Student: The target is a bacterial thioredoxin-dependent peroxiredoxin: MARLSNGQRFPNLQVPAVGGGTLNLPDDLAGQFGVVLIYRGSWCPYCNAQLAAFQRANDTLTALGVRVAALSSDDEEASRQLVESRRLGFPVGHSADIATVAEATGAYVNDEPHHLQSTGFVLAPDGTVLTAVYSSGAIGRLVPDDVAGLVRYIQEHS

The starting design is a 72-residue minibinder: KFYEMEITIEADGHRFYVSQFFFAESDEEAIERAKEIAEEEAEFYGSDDYYLFIFPSAIDDGSSFRFEYEKR

Here is the predicted structure of the unmutated complex.
């Protein structure tokens, strides 16, 4: 699987959204900086902590002109329970096809049990990849303070 | 300054990859931070065995800094 390079356009991905409708990336984040969080599943405590941290930071990130979206291969019920329990206010996609996402984004895949590994992207307002955090294991993931720092850095040097 | 790196961790015959970015005030500080981050990531796997590579990023204009380090 080929990792996305900085400056490359984020691939078009469509997954069902918790609450109905479709999460359409990168278009749903366009016009502002974007964060795409591919997470392992609702069963993962590290993913729960990451998503909760992004929710706590969501007002700060919004004020900086950053929009967040997350997705996984979890089914609708597991994803809905995660959104409800963590009170997530940003879009969450569910039922993502593992092979499709991995091929499009270069996200690592765990074979058994079968799931995507944590992968985070920071996107420019036009949908191009500014940077990414890939992991082939349980740890290594994008965090809100790093996103805020990167966006402030870019705005300061623009 | 903005820095990007890749970490390869060796543990029990398996290899784990993590990419990362971070900020540091200087190249010298960046080396120290990179090693700290890599050690924390390796510790999760119970390992002292890692390789890290700091490479130039398109985000940080004019930087050509590169650094490689291997811990046994």
């Amino acid at each position: 699987m080929a990792r996305l390079s900085n400056g490359q356009r984020f691939p078009n991905l469509q997954v069902p959204a918790v609450g109905g409708g479709t999460l359409n990336l990168p278009d749903d984040l366009a016009g502002q900086f974007g964060v795409v969080l591919i997470y392992r599943g609702s069963w993962c405590p590290y993913c729960n902590a990451q998503l909760a941290a992004f929710q706590r930071a969501n007002d700060t990130l919004t004020a900086l002109g950053v929009r967040v979206a997350a997705l996984s291969s979890d089914d609708e019920e597991a994803s809905r329970q995660l959104v409800e329990s963590r009170r997530l206010g940003f879009p969450v996609g569910h039922s993502a096809d593992i092979a499709t996402v991995a091929e499009a984004t270069g996200a690592y895949v765990n074979d058994e049990p079968h799931h995507l590994q944590s992968t985070g992207f920071v996107l420019a307002p036009d949908g191009t990849v500014l940077t990414a955090v890939y992991s082939s294991g349980a740890i290594g993931r994008l965090v809100p303070d790093d996103v805020a720092g990167l966006v402030r850095y870019i705005q300061e040097h623009s | 300054k903005f820095y990007e790196m890749e970490i390869t961790i060796e543990a029990d015959g398996h290899r784990f990859y993590v990419s990362q970015f971070f900020f540091a005030e200087s190249d010298e500080e960046a080396i120290e931070r990179a090693k700290e981050i890599a050690e924390e990531e390796a510790e999760f796997y119970g390992s002292d065995d890692y390789y890290l590579f700091i490479f130039p990023s398109a985000i940080d204009d004019g930087s050509s800094f590169r650094f490689e380090y291997e811990k046994r």

Where do they meet?

Tutor: The binder's second strand pairs with the target's backbone at Y134 and S136. Its first helix covers the target loop around I139, while binder F2, F21, F23 and I59 gather around L150 and Y153 on a target helix. The complexes are modelled, so every structure and binding outcome is a prediction rather than a measurement.

Student: Binder E4 hydrogen-bonds to target N6 and T131, and F16 grazes target S136. How does E4->W/F16->Y bind compared with our starting baseline?

Tutor: More weakly, by prediction. W4 rests on target A132 without those bonds, and Y16 stays peripheral. Tryptophan may be too bulky here.

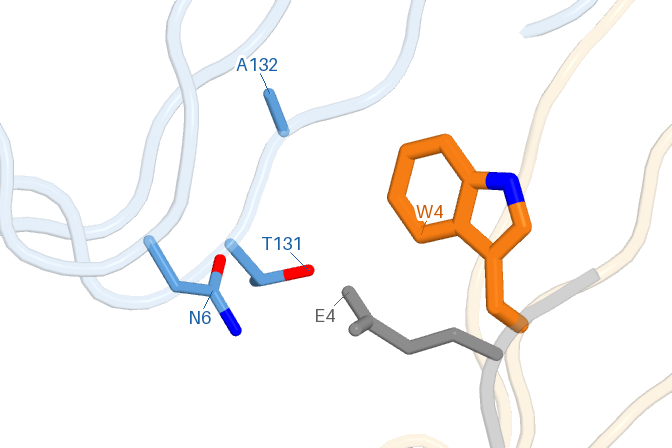
E4->W is shown by target N6, T131 and A132, with the old side chain gray, the new orange and target residues blue. Dashes in these pictures mark polar contacts in a single prediction; the discussion ignores those that don't recur across predictions.

Student: Binder K1 brushes target Y153, and F23 lies against G149, L150 and Y153. Which way does K1->I/F23->E push binding?

Tutor: Sharply downward in the prediction, with no reliable pose. A charge beside that hydrophobic patch is a plausible cause.

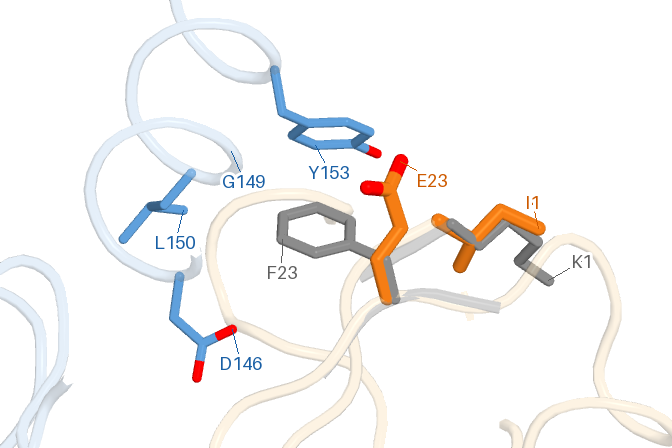
K1->I/F23->E is overlaid on the earlier pose beside target D146, G149, L150 and Y153.

Student: In a binder loop, S57 skims target N6, and I59 contacts L130, L150 and Y153. What would you anticipate from S57->T/I59->Q?

Tutor: A predicted decline. Q59 keeps target L150 and hydrogen-bonds to L130's backbone but leaves Y153. An amide probably suits this greasy surface less well.

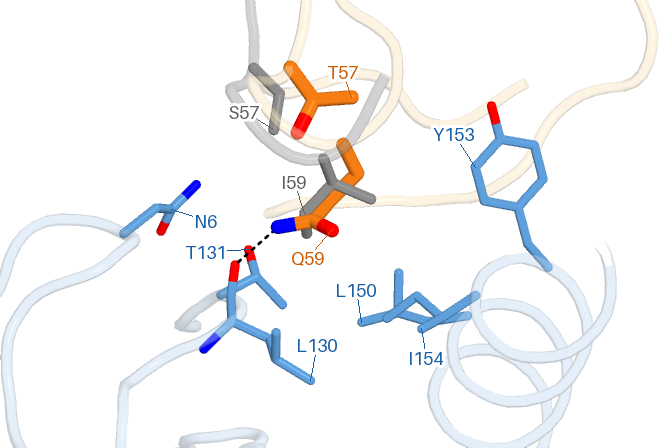
S57->T/I59->Q is shown with target N6, L130, L150 and Y153.

Student: Binder E6 forms a salt bridge with target R3, and S19 hydrogen-bonds to Y134's backbone. How does E6->Q/S19->M compare?

Tutor: It is predicted to bind more weakly. Its placement is uncertain, but removing both the charge and the small hydroxyl could undermine those contacts.

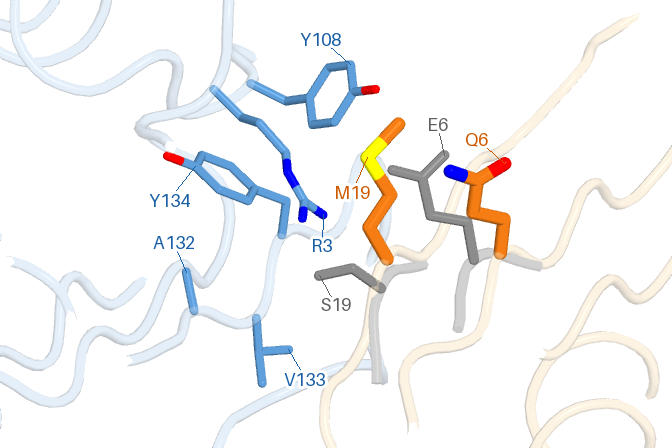
E6->Q/S19->M is shown near target R3 and Y134.

Student: Binder F21 nestles among target T131, V133, L142, D146 and L150. Where does E4->Y/F21->L send binding?

Tutor: Nowhere much; predicted binding stays put. Y4 retains the hydrogen bonds to target N6 and T131 and adds one to L130's backbone. L21 keeps only L150, which may be enough here.

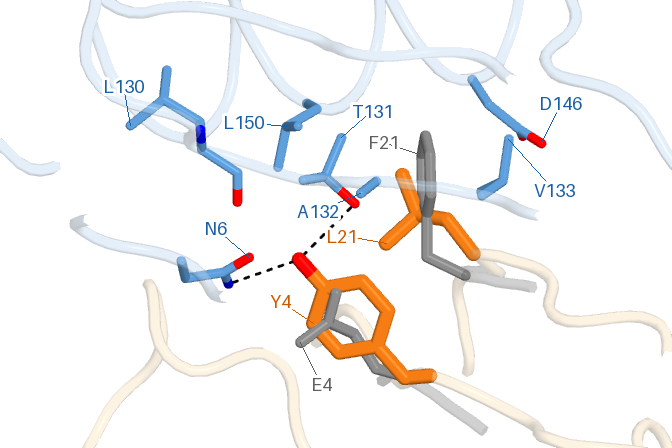
E4->Y/F21->L is shown with target N6, L130, T131 and L150.

Student: On the binder's helix, F44 meets target Y46, A138 and I139. What should I expect from F21->H/F44->I?

Tutor: A large predicted decline, without a dependable pose. Polar histidine and shorter isoleucine may disrupt separate hydrophobic patches, though their effects can't be separated.

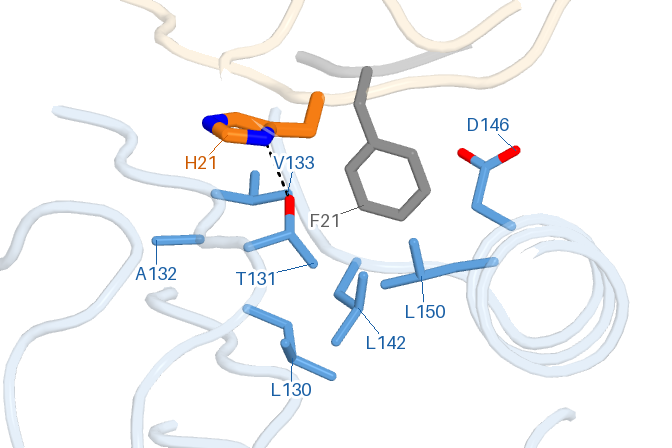
F21->H is shown among target T131, V133, L142, D146 and L150.

Student: Binder Y17 leans on target Y108 and S136. How does K1->W/Y17->M bind?

Tutor: Less tightly than the baseline, as modelled. W1 finds no lasting partner. M17 preserves the backbone bonds to target S136 but loses the packing, suggesting that the ring matters.

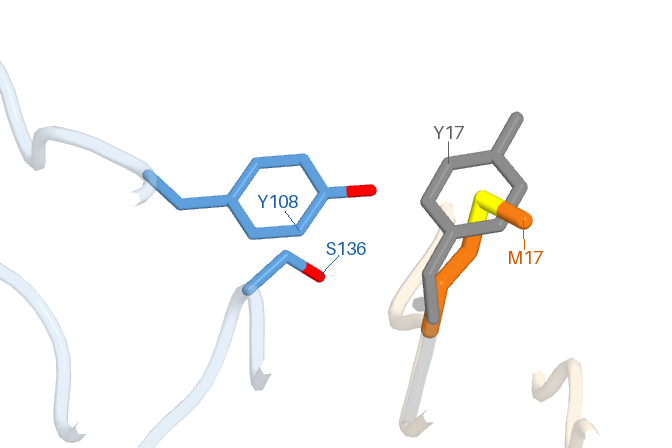
Y17->M is shown beside target Y108 and S136.

Student: Binder E41 rests on target I139. In which direction does F21->A/E41->M move binding?

Tutor: Downward, by prediction. M41 still meets I139, but A21 hardly reaches the target, probably leaving the ring's space unfilled.

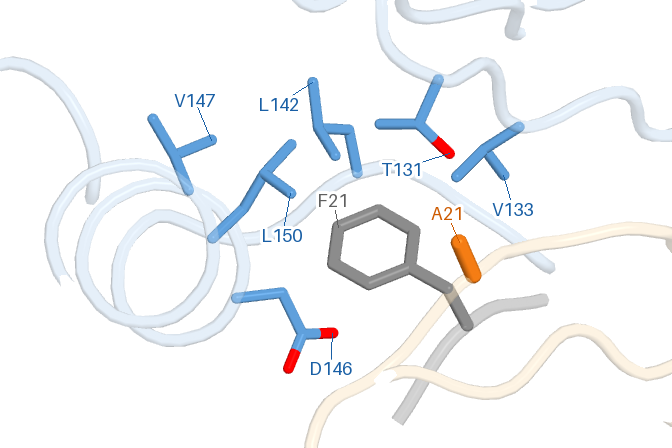
F21->A is shown among target T131, V133, L142, D146 and L150.

Student: What would you anticipate from F21->L/E41->Y, at the same positions?

Tutor: Essentially no predicted change. L21 contacts target L150, and Y41 covers I139 and G140. Leucine again seems a tolerable replacement.

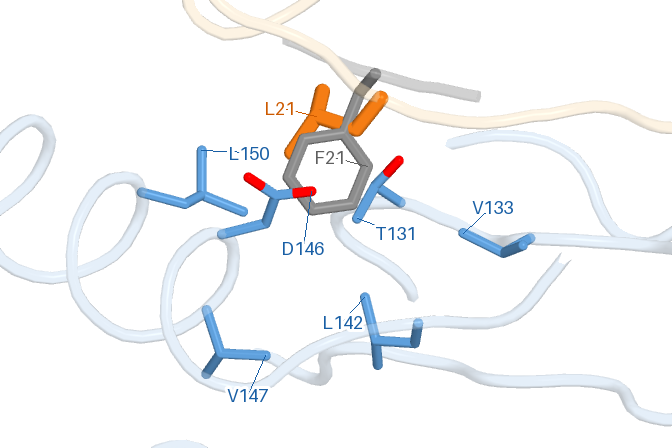
F21->L is shown among target T131, V133, L142, D146 and L150.

Student: Back to binder E4, bonded to target N6 and T131, and F16, near S136. How does E4->D/F16->I compare?

Tutor: It is predicted to bind more tightly and becomes the baseline. D4 merely brushes target T131, I16 stays marginal, and binder A58 gains contact with target N6. These contacts don't readily explain the gain, but E4's hydrogen bonds appear dispensable.

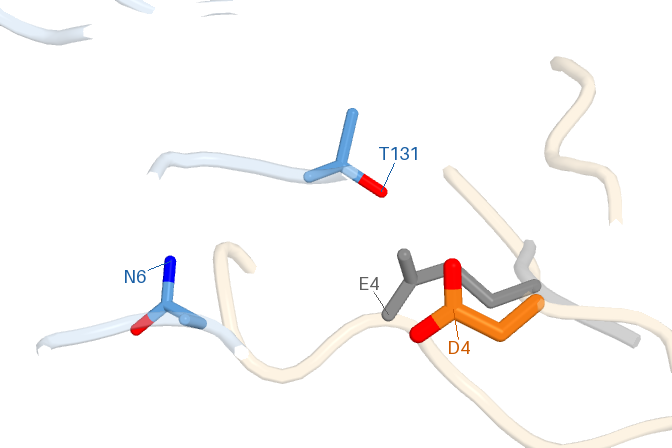
E4->D is shown beside target N6 and T131.

Student: Binder F2 covers target G149, L150 and Y153, while S19 pairs with Y134. Which way does F2->N/S19->L push binding?

Tutor: Downward, in the prediction. N2 has no stable contact, and the pose shifts, with L19 pairing to target A132 instead. Losing either the aromatic anchor or the serine might let the strand slip.

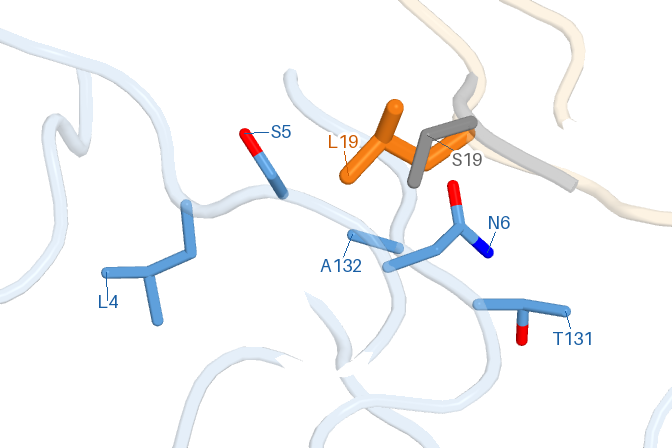
S19->L is shown near target S5 and A132, with the old binder overlaid on the new pose.

Student: Binder R15 grazes target S136, while Y45 touches I139 and hydrogen-bonds to A138's backbone. What do you expect of R15->A/Y45->F?

Tutor: A decline in computed binding. F45 keeps I139 but lacks the hydroxyl for that bond, a likely cost. Binder F44 also loses target A138.

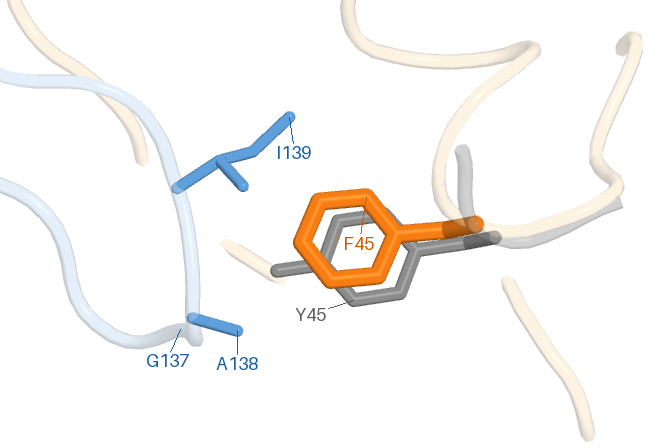
Y45->F is shown with target G137, A138 and I139.

Student: Binder I16 skims target S136 and G137. How does the I16->N/Y45->F mutant bind?

Tutor: More weakly than the baseline, by prediction. The same contacts with target A138 disappear. Both mutants point to the hydroxyl, although neither isolates it.

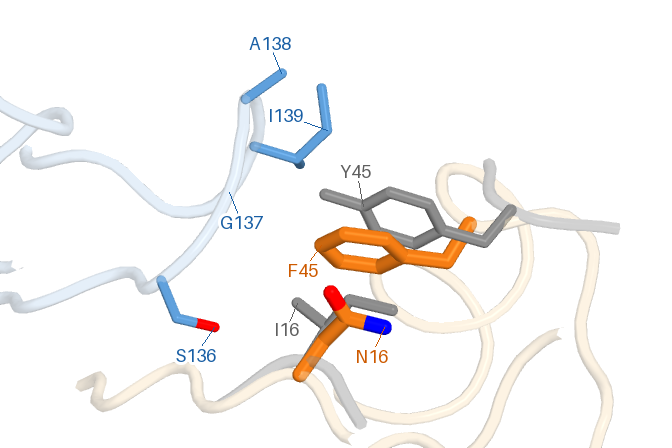
I16->N/Y45->F is shown with target S136, G137, A138 and I139.

Student: Neither I7, on the binder's first strand, nor E40, on its helix, steadily touches the target. Where does I7->L/E40->K send binding?

Tutor: Upward, as computed, so both substitutions join the baseline. L7 makes no steady contact, and K40 only grazes target I139. However, binder Q20 now hydrogen-bonds to target R141's backbone, and target D146 gains a salt bridge with binder R33 and a hydrogen bond with F23's backbone. The benefit may come indirectly, from the binder settling differently.

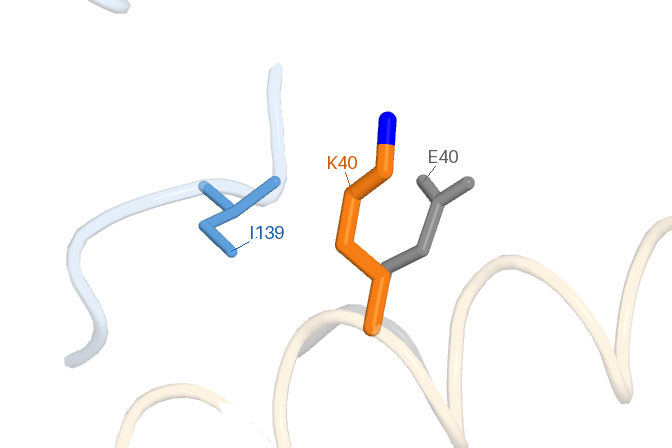
E40->K is shown by target I139, with the old binder overlaid on the new pose.

Student: With binder Q20 making that bond, and F44 against target Y46, A138 and I139, what would you anticipate from Q20->L/F44->Y?

Tutor: A predicted improvement, and the baseline takes both. L20 trades the bond for packing against target V133, G140 and R141, Y44 keeps the old ring's partners, and binder V18 meets target S135. Better nonpolar packing may explain it, though neither substitution can be credited alone.

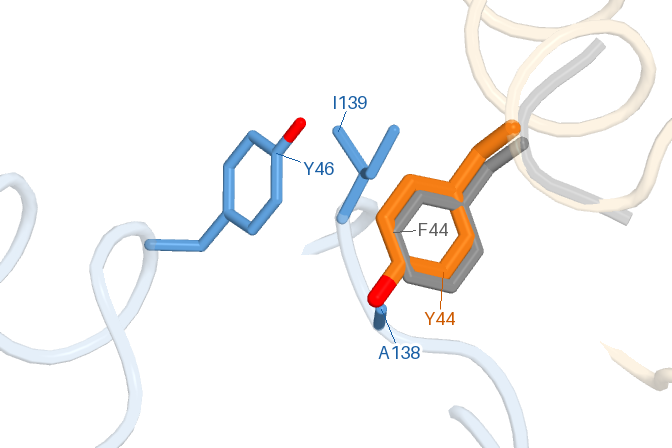
F44->Y is shown with target Y46, A138 and I139.

Student: Binder V18 now sits on target S135, and F21 on T131, D146 and L150. How does V18->N/F21->L compare?

Tutor: It is predicted to bind far more weakly. N18 hydrogen-bonds to S135, L21 keeps only T131, and binder L20 loses target V133 and G140. Since earlier mutants tolerate L21, suspicion falls on polar N18, though the background has changed.

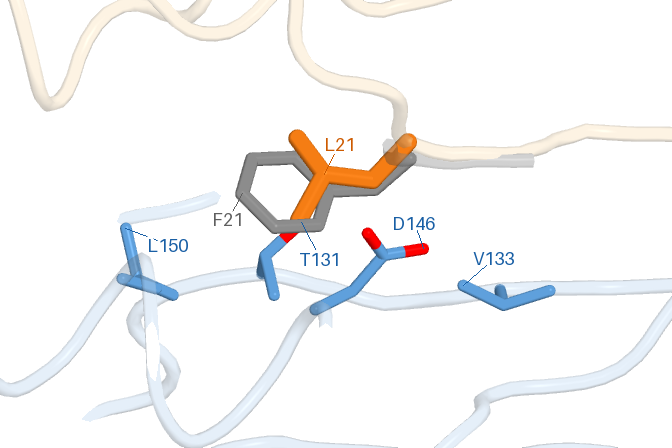
F21->L is shown with target T131, V133, D146 and L150.

Student: Which design comes out best overall?

Tutor: The one carrying E4->D/I7->L/F16->I/Q20->L/E40->K/F44->Y, with a confidently modelled interface and far better predicted binding than the start: KFYDMELTIEADGHRIYVSLFFFAESDEEAIERAKEIAEKEAEYYGSDDYYLFIFPSAIDDGSSFRFEYEKR

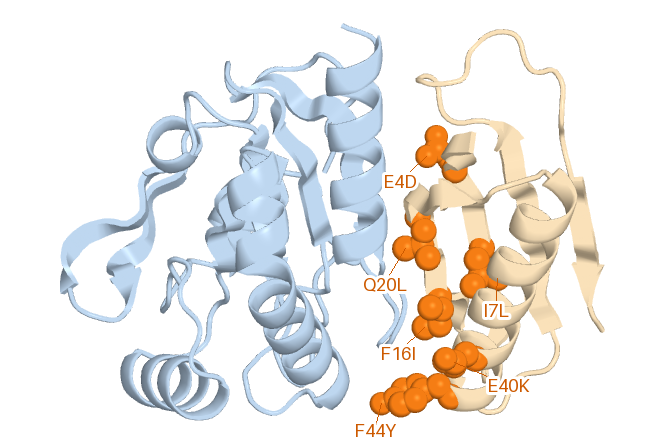
The final complex has the target in pale blue, the binder in pale orange and the substituted side chains as orange spheres.

Student: So what does this target want from a binder?

Tutor: The predictions favor a strand paired with target Y134 and S136, carrying aromatic Y17, small polar S19 and nonpolar V18 and L20, with binder E6 nearby to meet target R3. Position 21 appears to need hydrophobic bulk: phenylalanine, or sometimes leucine.

Against target L150 and Y153, they favor hydrophobic binder residues F2 and I59, with R33 opposite target D146. Around target A138 and I139, they favor a ring at binder position 44 and tyrosine at 45.

Because the substitutions come in pairs, these preferences are inferences. Still, the predictions argue against polar replacements at binder positions 2, 18, 21 and 59, a negative charge at 23, alanine at 21, bulk at 19 and removing the hydroxyl at 45.